Redesigning a minibinder against a biotin/lipoyl-binding protein

The target is a biotin/lipoyl-binding protein from a Chloroflexota bacterium.

Target sequence: MKFVYRVGAERIAFELEKDGNGFRAHIAGKIFSARALNRAGDELEFTVDNAVDRVYIAREGARRWVHWRGRTFVFEIDARGERSELHAQSDENILRAPMPAQVRAVLVKAGDAVEKTQLLILIEAMKMEIRILAPRAGRIAEMLVKAGDLVEREQVLVEIE

Starting binder: DESDFDEFLEFMEKAGLTGALSSLWDELAKEFGDDDDEESDDAIIIGVLTFMFAMEKAYKEAKKKQ

Structure prediction before any mutation:
Amino acid sequence: MKFVYRVGAERIAFELEKDGNGFRAHIAGKIFSARALNRAGDELEFTVDNAVDRVYIAREGARRWVHWRGRTFVFEIDARGERSELHAQSDENILRAPMPAQVRAVLVKAGDAVEKTQLLILIEAMKMEIRILAPRAGRIAEMLVKAGDLVEREQVLVEIE
Amino acid sequence: DESDFDEFLEFMEKAGLTGALSSLWDELAKEFGDDDDEESDDAIIIGVLTFMFAMEKAYKEAKKKQ
């Protein structure tokens, strides 16, 4: 599979091919080999270009959390409607903090009708503003935080019914 | 070094490559995400980490050549 990315004025081509139980990658005229070494519970040990590293992986429904070198990355697998209905509804009903943060503003209250992508809560983490948006139309069932609150990763912020 | 990794991540954000990670994830999920199991997840994740590792290496080389 092939990708082209722009970095400033340059284009970087990235090619990735499965190679046995691993991958061969071509990027910027260089070749990297990668493969899994061991999976133990939530921990994945792997190599890239003979360097050994590890990540911690959590999954819930269509979401994947990857913790690597002290940072957490959150990804979603595009769900087909049928297979992720229950988990997507659970994820759409309960919104959680993606990382430790402070609540900057709460823009809705319990009982408010909301639309898909409507801004509900502003939180600040690592000097970044993170917008918590409604994943679907609905009504605010419960607001579990207020401005100024310190929240932890995965702490429930708001429930939508 | 953890501070070097944070510096690299800031570079990725300023270079507009955080959207590239999401796009790469989506394409890998289309190719390898048909099975809802750990092996499929691991394939997707290793693909993304390979890109990140390659970009970090290129970043460090460019920084060293100043």
């Amino acid at each position: 599979m092939k990708f082209v990315y722009r970095v400033g004025a340059e284009r970087i081509a990235f090619e990735l091919e499965k190679d046995g139980n691993g991958f061969r990658a071509h990027i910027a005229g260089k070749i990297f080999s990668a493969r899994a070494l061991n999976r133990a519970g939530d921990e994945l040990e792997f190599t890239v270009d003979n360097a050994v590293d590890r990540v911690y992986i959590a999954r819930e429904g269509a979401r994947r959390w990857v913790h690597w070198r002290g940072r957490t990355f959150v990804f979603e697998i595009d769900a087909r409607g049928e297979r992720s209905e229950l988990h997507a509804q659970s994820d759409e009903n309960i919104l959680r903090a993606p990382m430790p943060a402070q609540v900057r503003a709460v823009l809705v209250k319990a009982g408010d009708a909301v639309e898909k992508t409507q801004l509900l809560i502003l939180i600040e983490a690592m000097k970044m503003e993170i917008r918590i948006l409604a994943p679907r139309a609905g009504r605010i069932a419960e607001m579990l935080v207020k401005a100024g609150d310190l929240v932890e990763r995965e702490q429930v912020l708001v429930e939508i019914e | 070094d953890e501070s070097d990794f944070d510096e690299f991540l800031e570079f990725m954000e300023k270079a507009g490559l955080t959207g590239a990670l999401s796009s790469l994830w989506d394409e890998l999920a289309k190719e390898f995400g048909d099975d809802d199991d750990e092996e499929s997840d691991d394939a997707i994740i290793i693909g993304v980490l390979t890109f990140m590792f390659a970009m970090e290496k290129a970043y460090k080389e460019a920084k060293k050549k100043q």

All structures and binding outcomes here are computer predictions, not measurements.

1. The first trial is D42S+A58R. Binder Asp42 forms a salt bridge with target Arg39 and touches Leu44, while binder Ala58 has no steady partner. This sequence is predicted to bind about as tightly as its parent, the starting design, which is kept. Ser42 hydrogen-bonds to target Arg39, and Arg58 pairs with target Glu10 and lies against Ile12. Contacts lost at target Glu76 and Ile77 may offset that gain.

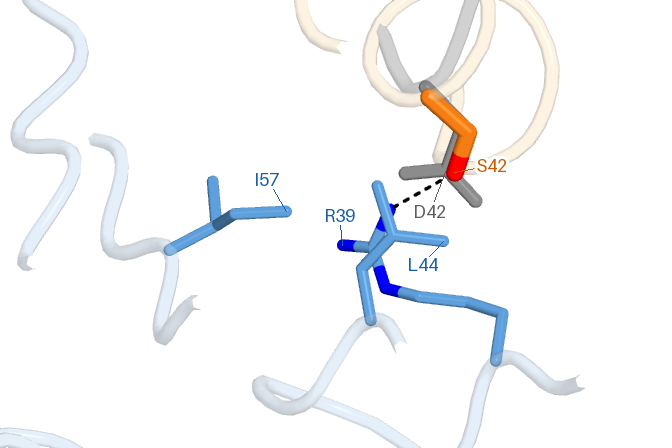
D42S beside target Arg39, Leu44 and Ile57, with the old side chain gray, the new one orange and target residues blue. Each close-up shows one of several predicted models, with close polar atoms joined by dashes; the text follows the consensus of the predictions, so the two can differ.

2. In F11L+A43E+F53Y, the original Phe11 grazes target Val7, Ala43 rests on target Phe23, and Phe53 contacts target Phe32, Val48 and Ala51. The combination is a predicted loser for binding. Leu11 finds no partner, Glu43 pairs with target Lys18, and Tyr53 hydrogen-bonds to target Asp49. These polar links may not repay the cost of placing polar groups against a largely nonpolar surface.

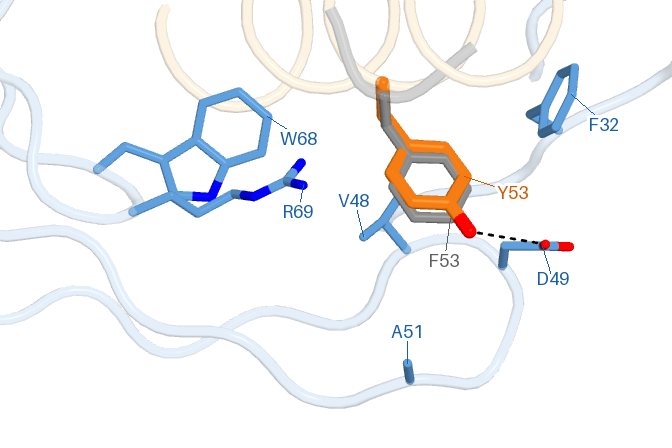
F53Y with target Phe32, Val48, Asp49 and Ala51.

3. L9R+L24W replaces two binder leucines: Leu9, against target Arg71 and Phe73, and Leu24, against target Phe3 and Phe14. The expectation is that the pair weakens binding. The binder shifts, with Arg9 near target Arg71 and Trp24 touching target Phe3 and hydrogen-bonding to Tyr5. Charge repulsion and the larger ring are both plausible causes.

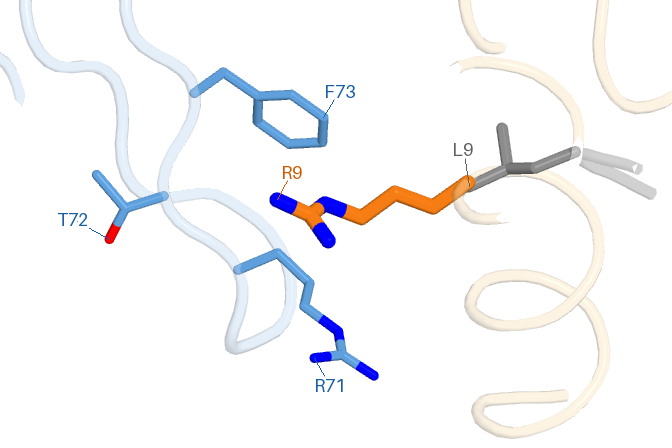
L9R with target Arg71, Thr72 and Phe73.

4. Next comes E13R+E31N+D41K. Binder Glu13 has no steady contact, Glu31 touches target Met1, and Asp41, in helix 3, bridges target Arg59 and Arg64. The resulting sequence is predicted to bind far more loosely. Arg13 stays unengaged and Asn31 still touches target Met1, but Lys41 loses both salt bridges. A positive charge facing two arginines is the likeliest culprit.

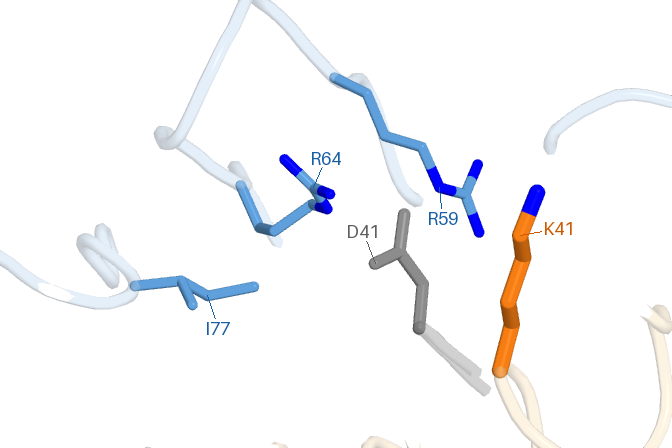
D41K with target Arg59, Arg64 and Ile77.

5. In F11D+T18F+D41L, binder Phe11 barely reaches target Val7, Thr18 has no steady partner, and Asp41 holds the same two salt bridges. This set is a predicted winner and becomes the parent. Asp11 makes no steady contact, Phe18 packs against target Phe73 and Leu86, and Leu41 against target Ile57 and Arg59. Added nonpolar packing probably helps, though no substitution is tested alone. Unlike lysine, leucine can sit beside arginines without repulsion.

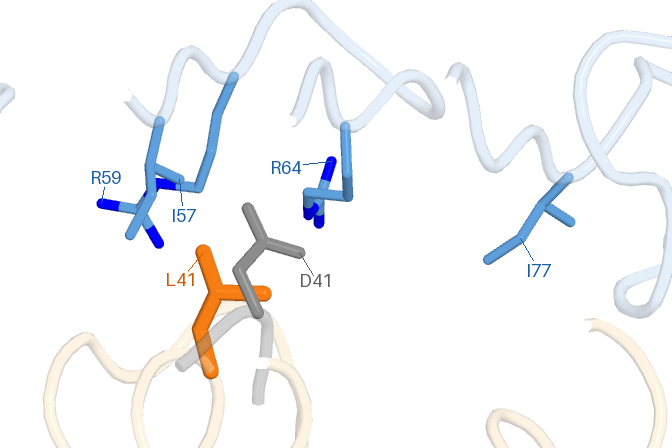
D41L with target Ile57, Arg59, Arg64 and Ile77.

6. E2M+L49M+E61R alters binder Glu2, which skims target Arg69 and Gly70; Leu49, nestled among target Phe46, Val55 and Trp68; and Glu61, paired with target Lys30. Binding is expected to be essentially unchanged, and the parent stays. Met2 is unengaged, while Met49 keeps all three of leucine's partners. Arg61 brings a like charge near target Lys30, suggesting that the original salt bridge contributes little.

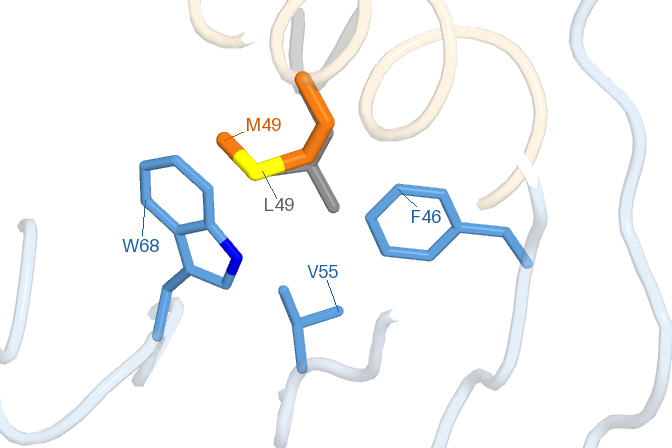
L49M with target Phe46, Val55 and Trp68.

7. F53M+A58R falls within helix 3, where the parent's Phe53 touches target Phe32, Val48 and Asp49, and Ala58 has no steady contact. The sequence carrying both is predicted to bind more tightly and becomes the parent. Met53 reaches target Phe46, Val48, Asp53 and Trp68, perhaps because a flexible chain fits where a ring cannot. Arg58 pairs with target Glu10 and lies along Ile12 and Ala28. A58R brought no net gain alongside D42S in trial 1, so its share is uncertain.

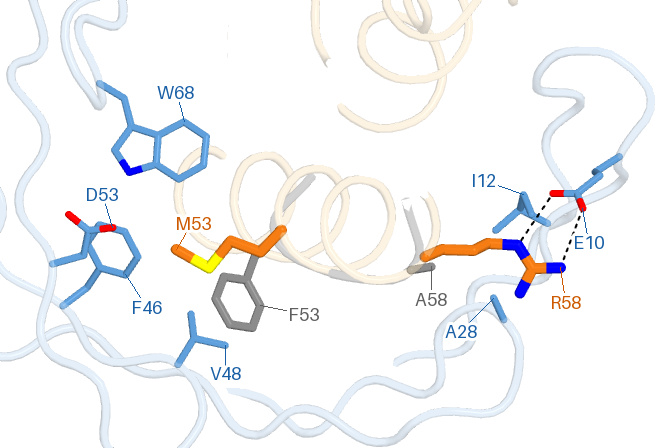
F53M+A58R with target Glu10, Ile12, Ala28, Phe46, Val48, Asp53 and Trp68.

8. In D42S+A43E+G47L, binder Asp42 starts out paired with target Arg39 and touching Leu44, while Ala43 and Gly47 only brush target Phe23. The trio is neutral for predicted binding and is not adopted. Ser42 hydrogen-bonds to target Arg39, Glu43 rests on target Phe23, and Leu47 meets target Leu16 and Phe23. Binder Leu28 and Glu31 lose contacts, which may cancel the added packing.

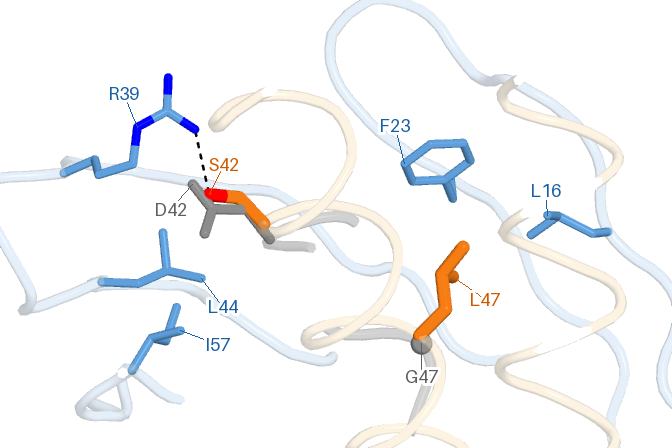
D42S+G47L with target Leu16, Phe23, Arg39 and Leu44.

9. A43E+G47L replaces the same two small residues near target Phe23 but retains binder Asp42. The prediction is that this weakens binding. Glu43 and Leu47 make the same contacts as in trial 8, from which this design differs only at position 42. One inference is that adjacent negative charges at binder positions 42 and 43 are unfavorable, which would also fit trial 2.

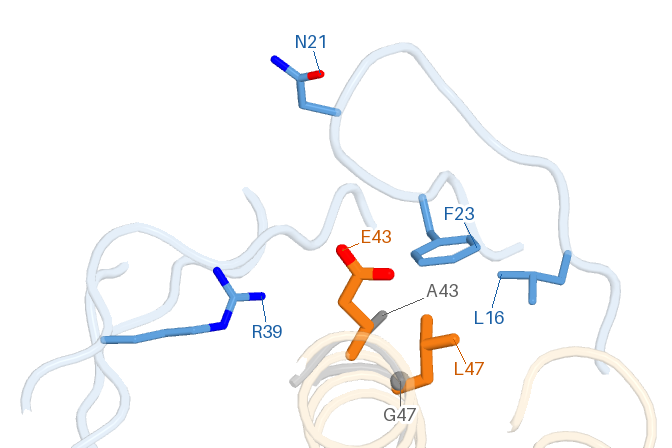
A43E+G47L with target Leu16, Asn21, Phe23 and Arg39.

10. D42S+G47L again replaces the aspartate paired with target Arg39 and the glycine near target Phe23, leaving binder Ala43 intact. This sequence is predicted to bind about as tightly as the parent, which stays. Ser42 and Leu47 repeat their earlier contacts. Comparison with trial 8 suggests that, in this background, alanine and glutamate serve about equally at position 43.

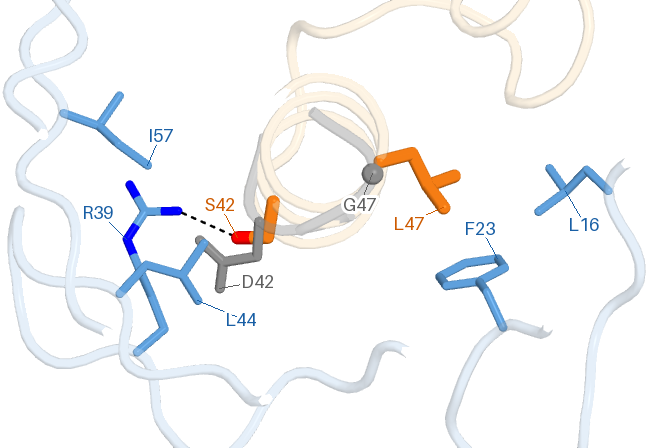
D42S+G47L with target Leu16, Phe23, Arg39 and Leu44.

11. E27N+D42S+G47L extends that pair to binder Glu27, which lies on target Phe3 from helix 2. The set is neutral for predicted binding and is left behind. Asn27 keeps the contact and adds a hydrogen bond to target Tyr5. Trial 10 fares similarly without it, so the bond may merely replace one made to water.

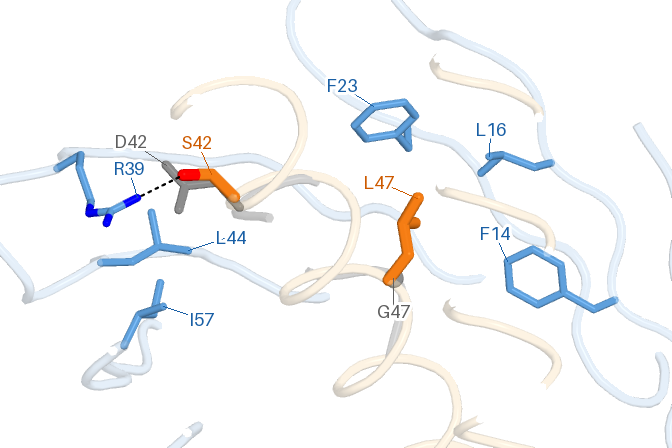
D42S+G47L with target Phe14, Leu16, Phe23, Arg39 and Leu44.

12. In D36Y+L49N+T50W, the binder's loop residue Asp36 normally engages target Arg59 and Arg64, Leu49 packs among target Phe46, Val55 and Trp68, and Thr50 touches target Phe23 and Phe32. These changes are expected to weaken binding greatly. No reliable bound arrangement emerges, so new contacts cannot be assigned. A lost salt bridge, a polar amide in a nonpolar site and an oversized ring could each contribute.

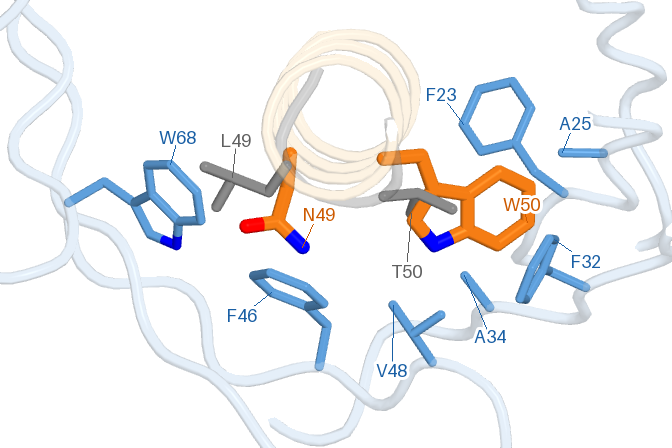
L49N+T50W with target Phe23, Phe32, Phe46 and Trp68.

13. L17P+A20Y+D36L changes binder Leu17, which grazes target Val7; Ala20, against target Tyr5; and Asp36, with its links to target Arg59 and Arg64. This sequence is predicted to bind far more loosely. The binder moves, Pro17 and Leu36 have no steady partners, and Tyr20 only skims target Tyr5, Arg6 and Val7. Proline may distort helix 2, and tyrosine may not fit in alanine's place. Both trials that remove Asp36 fare badly, although neither isolates it.

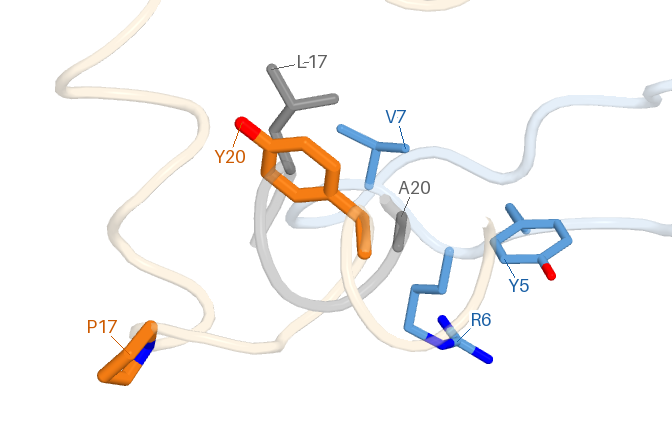
L17P+A20Y with target Tyr5, Arg6 and Val7.

14. L17A+F32V shortens two side chains in helix 2: Leu17, barely touching target Val7, and Phe32, spanning target Leu16, Lys18 and Phe23. The pair is a predicted loser. Ala17 packs against target Val7, but Val32 reaches only target Phe23, and neighboring binder Glu31 lets go of target Lys18. Valine is probably too small to cover this patch.

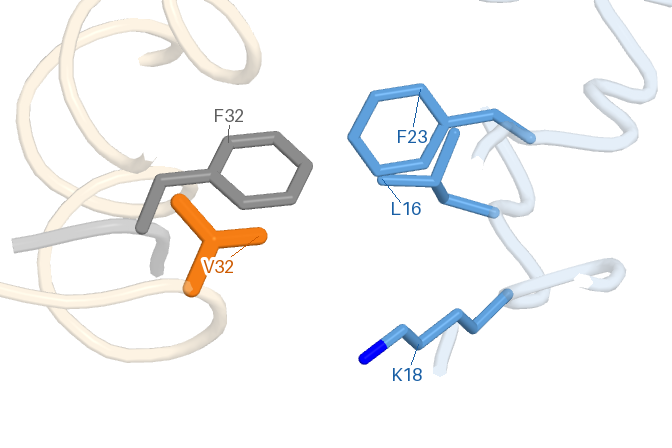
F32V with target Leu16, Lys18 and Phe23.

15. In A15N+I45Y, the parent's Ala15 touches target Val7 and shares a backbone hydrogen bond with Gly8, while Ile45 sits among target Val55, Ile57 and Val66. The expectation is weaker binding. Asn15 preserves alanine's contacts. Tyr45 hydrogen-bonds to the backbone of target Ala58 and Trp65 but leaves Val55, suggesting that this aliphatic site suits a compact, branched side chain better.

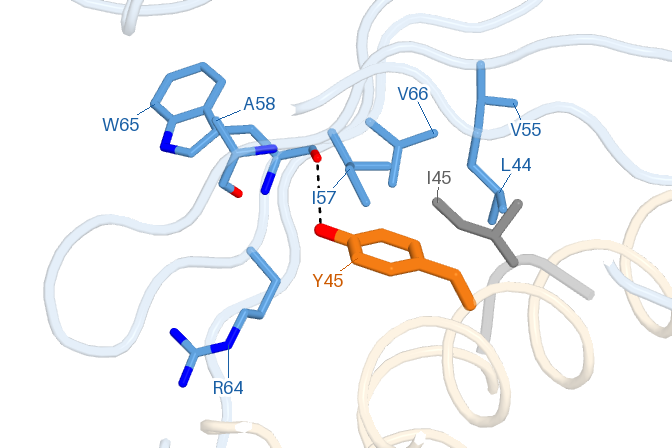
I45Y with target Val55, Ile57, Ala58, Trp65 and Val66.

16. F32K+M55Q replaces binder Phe32, on target Leu16, Lys18 and Phe23, and Met55, on target Ile12. The sequence containing them is predicted to bind more loosely. Lys32 has no steady contact, and Gln55 only brushes target Ile12 and Ile27. As in trial 14, losing the ring at position 32 seems to cost nonpolar packing, and the polar glutamine may add to the loss.

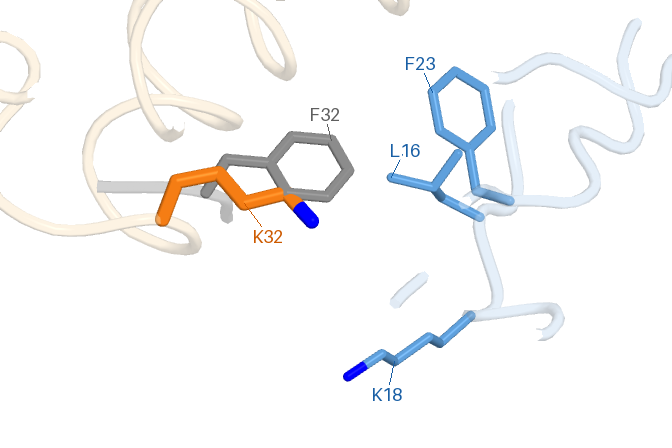
F32K with target Leu16, Lys18 and Phe23.

The best design is that of trial 7, carrying F11D+T18F+D41L+F53M+A58R. It is predicted to bind far better than the starting design, with a confidently modelled interface.

Final binder: DESDFDEFLEDMEKAGLFGALSSLWDELAKEFGDDDDEESLDAIIIGVLTFMMAMEKRYKEAKKKQ

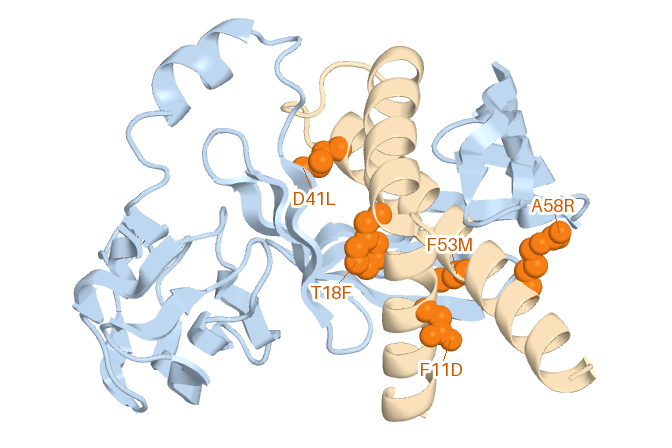
The final complex, with the target pale blue, the binder pale orange and side chains changed from the start as orange spheres.

The predictions favor a binder that covers the nonpolar face of the target's strands. Helix 3 supplies the core: Ile45, Ile46, Leu49, Phe51, Met52 and Met53 meet a surface that includes target Phe14, Phe46, Val55, Val66 and Trp68. Position 45 appears to prefer a branched aliphatic chain, 49 accepts leucine or methionine, and 53 does best with methionine among the residues tried. Around this core, the favored binder residues are phenylalanine at 18 and 32, against target Phe73 and Phe23 respectively, and leucine at 9, 24 and 41.

At the rim, the predictions favor binder Asp36 near target Arg59 and Arg64, and Arg58 near target Glu10, while extra hydrogen bonds bring no clear gain. They argue against positive charges facing target Arg59, Arg64 or Arg71, adjacent acids at binder positions 42 and 43, proline at 17, bulky rings at 20, 24, 45 or 50, and polar residues at 32, 49 or 55. Because substitutions were made in groups, most of these preferences remain inferences.